Edits to an antibody Fv against a YdhG-like protein

The binder covered a mostly helical face of the target, a YdhG-like domain-containing protein from Bacteroidota, along with neighbouring loops. Its heavy chain met largely polar and charged residues, and its light chain a patch of leucine, proline and tyrosine. All structures and outcomes here were predicted by computer; none came from an assay.

Target sequence: MDNRINNEVSENMDRLDLPLRNEIQNLRYIILNANENLEENMKWNAPNYHIKDADRITMKLYPPNQIQIIFHRGAKTQAQPEEKLLANDFGLLDWKSNDRAVLTLKDINDIELNKGKITSLVQSWLAATT

Starting antibody: VH: EVQLVESGGGLVQPGGSLRLSCAASGYTSGGYIIHWVRQAPGKGLEWVARVNLDKGTASYNQKFKGRFTLSVDNSKNTAYLQMNSLRAEDTAVYYCARDGLMWWGQGTLVTVSS VL: DIQMTQSPSSLSASVGDRVTITCRSSQSITPYNGLYFLHWYQQKPGKAPKLLIYTANLLQSGVPSRFSGSGSGTDFTLTISSLQPEDFATYFCSQSDQIPYTFGQGTKVEIK

This is the structural model for those sequences.
């Protein structure tokens, strides 16, 4: 097991006891295992993933019938890139801007089928933004 | 499809003990939270306790504090409810359920009677 | 502990009727990002409860769209827009905002 699993996040996921808790737990491991320098905390009332205090990946757990992984560059406004930060998104990302994209997962099968692609998206996002 | 199977119910005398099991099937990478909910004959639902199968961390309805204890066997995806000092009012169907009480087992009947 | 009070305790209705069941909590249910941890269950005799609606208004997969939920704070409602023969059952609300989780007393919906 990845020892970077954050206790506060775990306690909050247990407290919320959402129907997709099993899926959320699976995604926490996939995201952390994608890059050894990622750290996990609670931010914006959800699981958040940062590298050297730069926030980069955050879950959105509402509505509770899906899980969204938000790829971003943090809260501080930055100049927009001229093009999308990832050239290959496997057709999985809904781009909100050139530096903000959303992956939506509905159940454990989505996660299992796409584990490799999710890992690649996390790795590519961090490479493009750090 | 996730299934939950309760077992261990039966007839027991007041003051006796009984251990219920809840076996969960299906893949989990972080363990399930298993809840116990009971229903006395013709009555409503009462939440008893829950346990995190991965961590073994349990929370109890204070009504049952000291009499009911949860434990886990994570290798079997199984939670155990140890019920001690049983009373007639503990007679109920005991259901297990997982994560958000979304998935329920079939229930196991506990009868506490002389 | 948060106590959950349902109204009515029972009702008689005909197929096609609109049915409304209310649930009131003794304390405000605290939202998580607009989600109220207030849920509705259906139970038929001899069966385990079945989740219908979670977080006040989100319909569980496979549940017919004639079921709906609404409410916030302390007051919540389950509505069945056009009652069907399979809907004669007992309905419970529950809260999972605080331990212990608690349930309403139930509302038995019977055929008229």

Numbering runs sequentially along each chain, without a standard antibody scheme. Each trial was made on, and compared with, the best design so far, called the template.

Trial 1. Heavy-chain R50W was paired with light-chain Y32I. Arg50, in CDR-H2, had hydrogen-bonded to the backbone of target Asp14; Tyr32, in CDR-L1, had rested on target Leu16 and Asn45 and bonded to the latter's backbone. The pair was predicted to be severely damaging and was dropped. Trp50 only grazed Asp14, and Ile32 kept just Asn45. Both sites lost hydrogen bonding, so either could have been responsible.

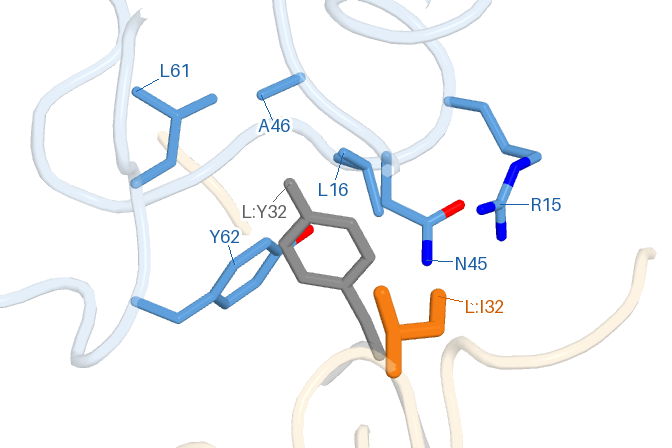
Light-chain Y32I, with the old side chain gray, the new one orange, and target residues including Leu16, Asn45 and Tyr62 blue. In every panel, a dashed line is a polar contact in that particular model; some don't hold up in repeat predictions, and the text doesn't count them.

Trial 2. Light-chain L58I altered a CDR-L2 leucine lying against target Pro64 and Asn65. The edit was expected to help, and it entered the template. Ile58 touched the same residues, so the contacts did not explain the gain; its branching may have fitted the loop better.

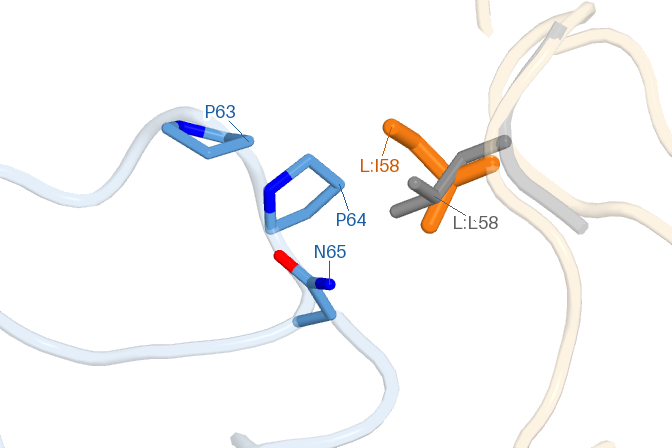
Light-chain L58I beside target Pro63, Pro64 and Asn65.

Trial 3. In CDR-H3, heavy-chain M102S shortened a methionine that had leaned on target Pro19. This was predicted to be advantageous and was carried forward. Ser102 still reached Pro19, while light-chain Tyr54 gained a hydrogen bond to the target Pro64 backbone and light-chain Tyr32 traded target Asn45 for Asn12. The smaller side chain may have let the surfaces settle differently.

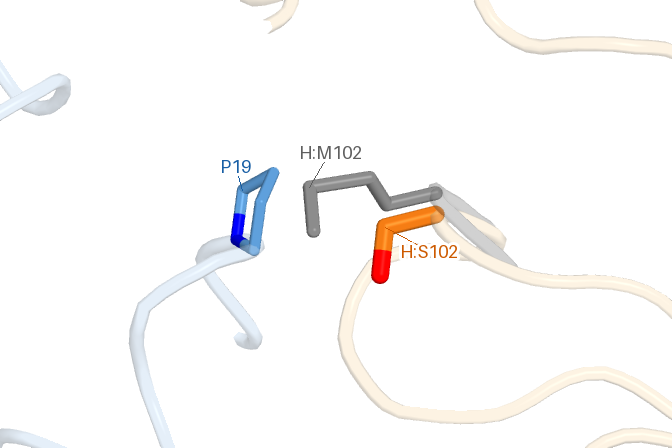
Heavy-chain M102S beside target Pro19.

Trial 4. Heavy-chain L53T came with light-chain L35F. Leu53, in CDR-H2, had no lasting hold on the target; Leu35, in CDR-L1, had touched target Tyr62 and Pro64. Together they were predicted to be helpful, and both joined the template. Thr53 remained out of contact, while Phe35 added target Pro63, plausibly because aromatic rings sit well against proline. Heavy-chain Asp54 also gained a salt bridge to target Arg21, and heavy-chain Tyr27 a hydrogen bond to target Asn109. Neither edit could be credited alone.

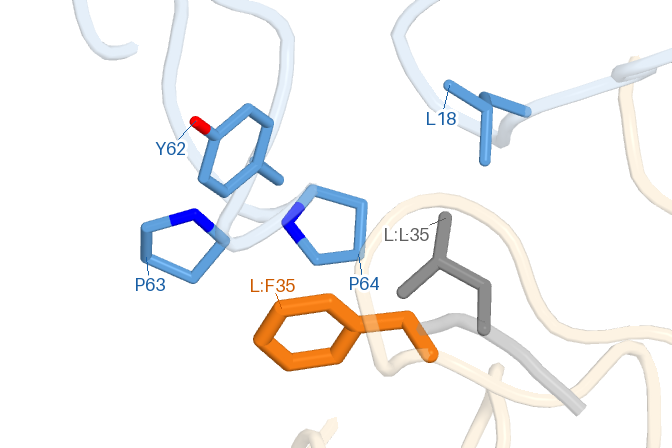
Light-chain L35F among target Leu18, Tyr62, Pro63 and Pro64.

Trial 5. Light-chain Y32W enlarged the tyrosine, which by now lay against target Leu16, Asn45, Leu61 and Tyr62 and again bonded to the Asn45 backbone. The edit was predicted to be tolerated but no better, so Tyr32 stayed. Trp32 gave up Asn45, kept the others and reached target Leu18. Extra nonpolar contact may have offset the lost hydrogen bond.

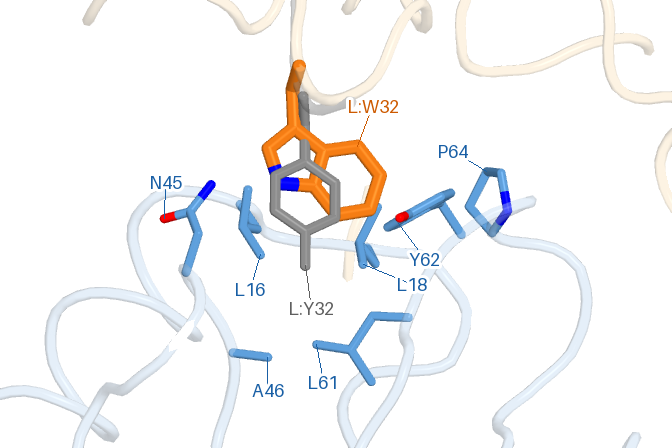
Light-chain Y32W among target Leu16, Leu18, Asn45, Leu61 and Tyr62.

Trial 6. Heavy-chain K55E reversed the charge of a CDR-H2 lysine hydrogen-bonded to target Asn7. The prediction was that this would be harmless, without benefit, and the template stood. Glu55 merely brushed target Ser10, suggesting that the bond to Asn7 had contributed little.

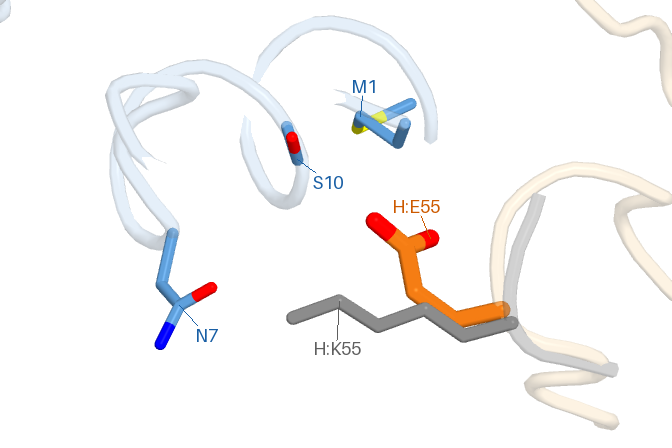
Heavy-chain K55E near target Met1, Asn7 and Ser10.

Trial 7. Heavy-chain I33L was combined with light-chain T30K. Ile33, in CDR-H1, had sat against target Asp14 and Arg21; Thr30, in CDR-L1, had only skimmed target Arg15. The combination was expected neither to help nor to hurt, and was set aside. Leu33 kept those contacts and added target Asp17, while Lys30 found no regular partner and heavy-chain Arg50 lost its salt bridge to Asp17. These changes may have been minor or may have cancelled.

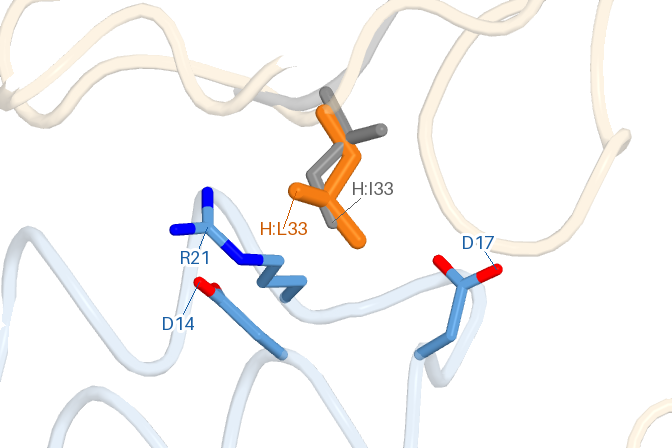
Heavy-chain I33L against target Asp14, Asp17 and Arg21.

Trial 8. Light-chain S96E put an acid in CDR-L3, where serine had made faint contact with target Arg15. It was expected to hurt badly and was discarded. Glu96 lay close to target Asp17, and heavy-chain Tyr27 lost target Ile108, Asn109 and Glu112. Repulsion between the carboxylates probably unsettled the wider interface.

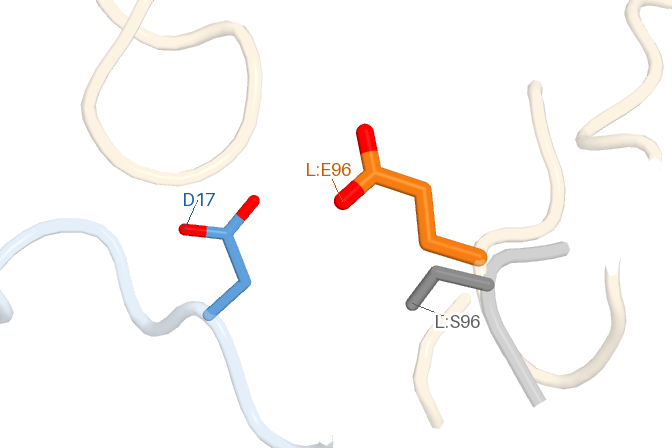
Light-chain S96E near target Asp17.

Trial 9. Heavy-chain D54N accompanied light-chain F37L. Asp54 had formed the salt bridge with target Arg21 and a hydrogen bond with Gln25; Phe37, in CDR-L1, had touched target Arg15 and Leu16. Predicted to be tolerated, with no gain, the edits were not kept. Asn54 hydrogen-bonded to Arg21, and Leu37 retained Leu16. A neutral polar group and a smaller hydrophobe apparently sufficed, at least together.

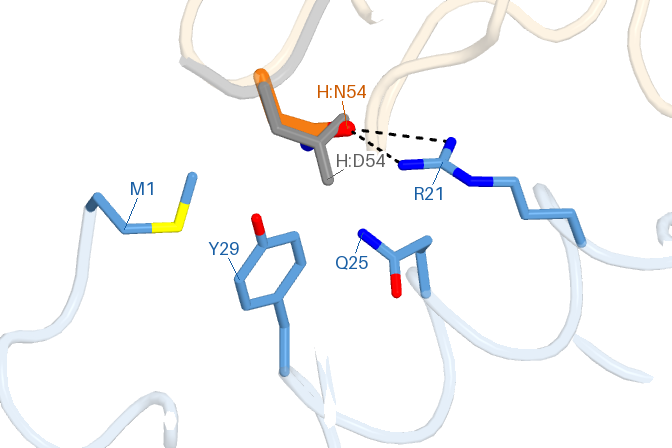
Heavy-chain D54N near target Arg21, Gln25 and Tyr29.

Trial 10. Light-chain F35I replaced the ring that spanned target Tyr62, Pro63 and Pro64. This was predicted to be harmful, and Phe35 remained. Ile35 missed Pro63, as the original leucine had, and the salt bridge from heavy-chain Arg50 to target Asp17 disappeared. A broad, flat side chain seemed to cover this loop better.

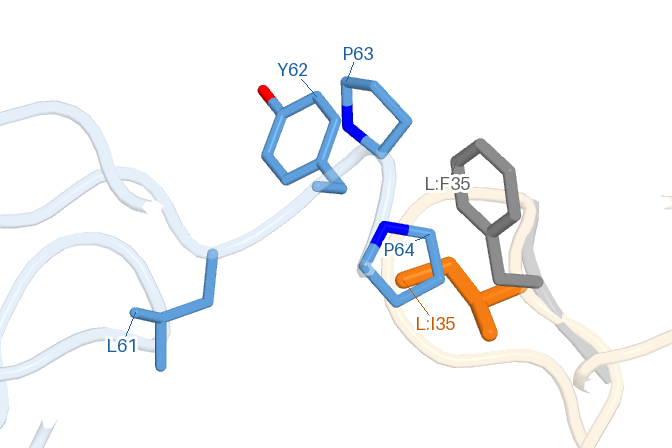
Light-chain F35I against target Tyr62, Pro63 and Pro64.

Trial 11. Light-chain N33Y introduced a ring in CDR-L1, where asparagine had adjoined target Tyr62. It was predicted to be harmless but no advance, leaving the template unchanged. Tyr33 also touched only Tyr62, so its added bulk apparently found nothing more to hold.

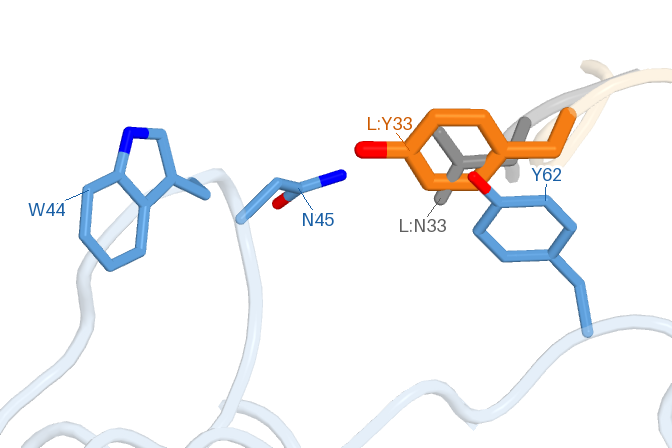
Light-chain N33Y near target Trp44, Asn45 and Tyr62.

Trial 12. Light-chain Y32L swapped an aliphatic side chain for the tyrosine nestled among target Leu16, Asn45, Leu61 and Tyr62. The swap was predicted to be highly damaging and was rejected. Leu32 held Leu16 and Asn45 but lost Leu61, Tyr62 and the backbone hydrogen bond; heavy-chain Tyr27 also left its target helix. Since tryptophan had managed without that bond, the missing ring was the likelier cause.

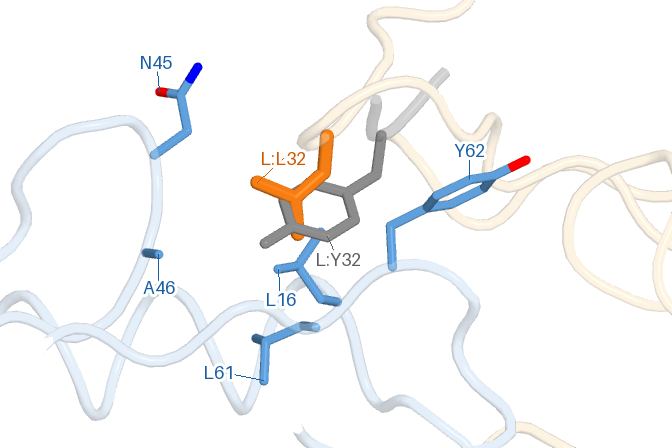
Light-chain Y32L among target Leu16, Asn45, Leu61 and Tyr62.

Trial 13. Light-chain Y32R placed a long, positive side chain at the same tyrosine site. It was expected to hurt and was not adopted. Arg32 made no persistent contact, and light-chain Asp97 lost its salt bridge to target Arg15. Length evidently could not replace a ring in this largely nonpolar site, though the contacts left unclear why arginine cost less than leucine.

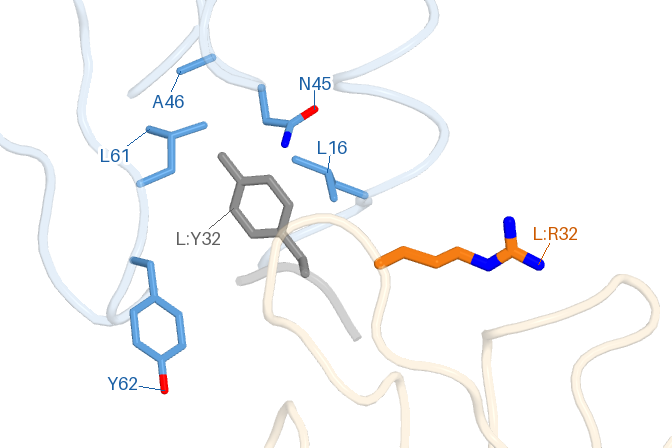
Light-chain Y32R with target Leu16, Asn45, Leu61 and Tyr62.

Trial 14. Heavy-chain G100Y altered a CDR-H3 glycine whose backbone had hydrogen-bonded to both the backbone and side chain of target Asp17. The edit was predicted to be harmful, so glycine was retained. Tyr100 touched target Pro19, but the bonds to Asp17 were gone. Glycine's small size and flexibility had probably allowed that close approach.

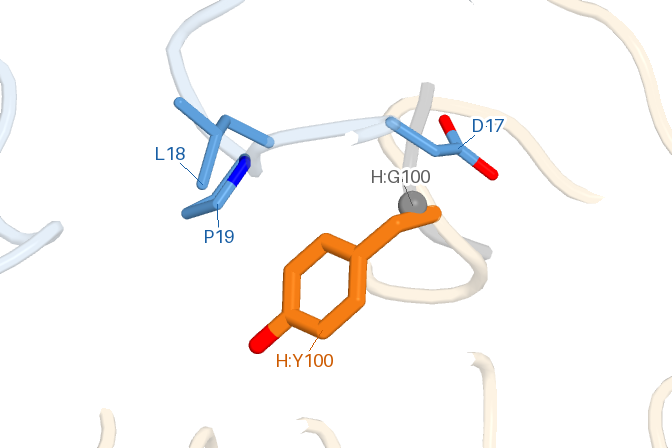
Heavy-chain G100Y beside target Asp17, Leu18 and Pro19.

Trial 15. Light-chain Y32V and N33S shrank both the tyrosine among target Leu16, Asn45, Leu61 and Tyr62 and the asparagine beside Tyr62. The pair was expected to hurt greatly and was abandoned. The binder shifted: Val32 moved to target Asn12, Ser33 bonded to the Asn45 backbone and touched Leu61, and heavy-chain Tyr27 lost its helix contacts. Loss of the ring would fit earlier results, although the serine's part could not be separated.

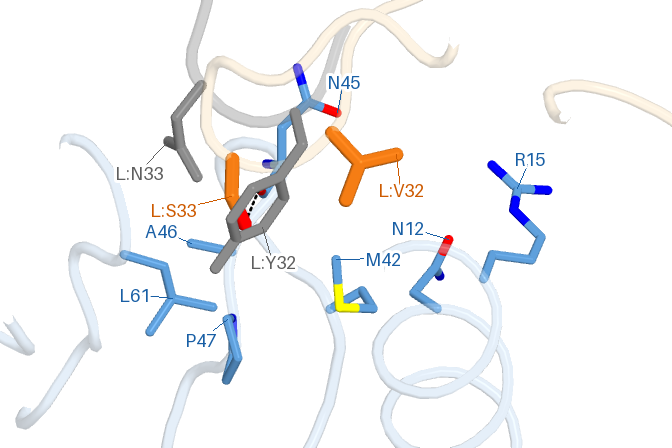
Light-chain Y32V and N33S, with the old binder overlaid on the new pose, near target Asn12, Arg15, Asn45 and Leu61.

The best design was the template from trial 4, carrying heavy-chain L53T and M102S and light-chain L35F and L58I. It was predicted to bind far better than the starting antibody, and its interface was modelled with confidence.

Final antibody: VH: EVQLVESGGGLVQPGGSLRLSCAASGYTSGGYIIHWVRQAPGKGLEWVARVNTDKGTASYNQKFKGRFTLSVDNSKNTAYLQMNSLRAEDTAVYYCARDGLSWWGQGTLVTVSS VL: DIQMTQSPSSLSASVGDRVTITCRSSQSITPYNGFYFLHWYQQKPGKAPKLLIYTANILQSGVPSRFSGSGSGTDFTLTISSLQPEDFATYFCSQSDQIPYTFGQGTKVEIK

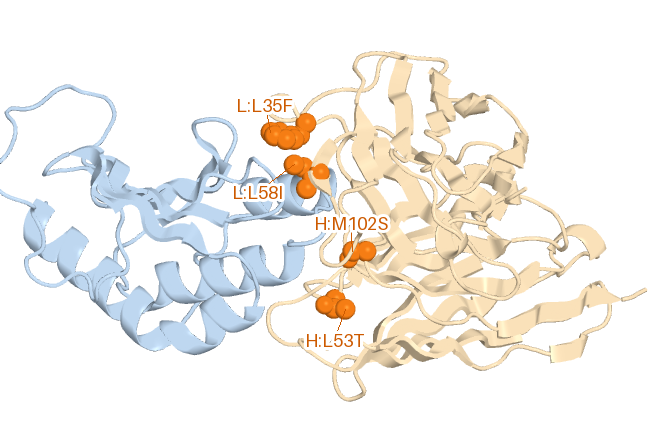
The final complex, with the target pale blue, the binder pale orange and side chains that differ from the start as orange spheres.

The predictions favored aromatic rings in CDR-L1: tyrosine or tryptophan at light-chain 32, against target Leu16, Leu61 and Tyr62, and phenylalanine at light-chain 35, across target Tyr62 to Pro64. They preferred isoleucine to leucine at light-chain 58, by target Pro64, and serine to methionine at heavy-chain 102, by target Pro19.

On the polar side, they favored glycine at heavy-chain 100, bonding to target Asp17. That aspartate was also held by heavy-chain His35 and Arg50 and light-chain Tyr101, none of which was tested alone. Heavy-chain 33, 54 and 55 and light-chain 30, 33 and 37 accepted the replacements tried, some only in pairs, without gain. The changes to avoid, by these predictions, were an aliphatic or arginine side chain at light-chain 32, isoleucine at light-chain 35, a bulky residue at heavy-chain 100, and an acid at light-chain 96, next to target Asp17.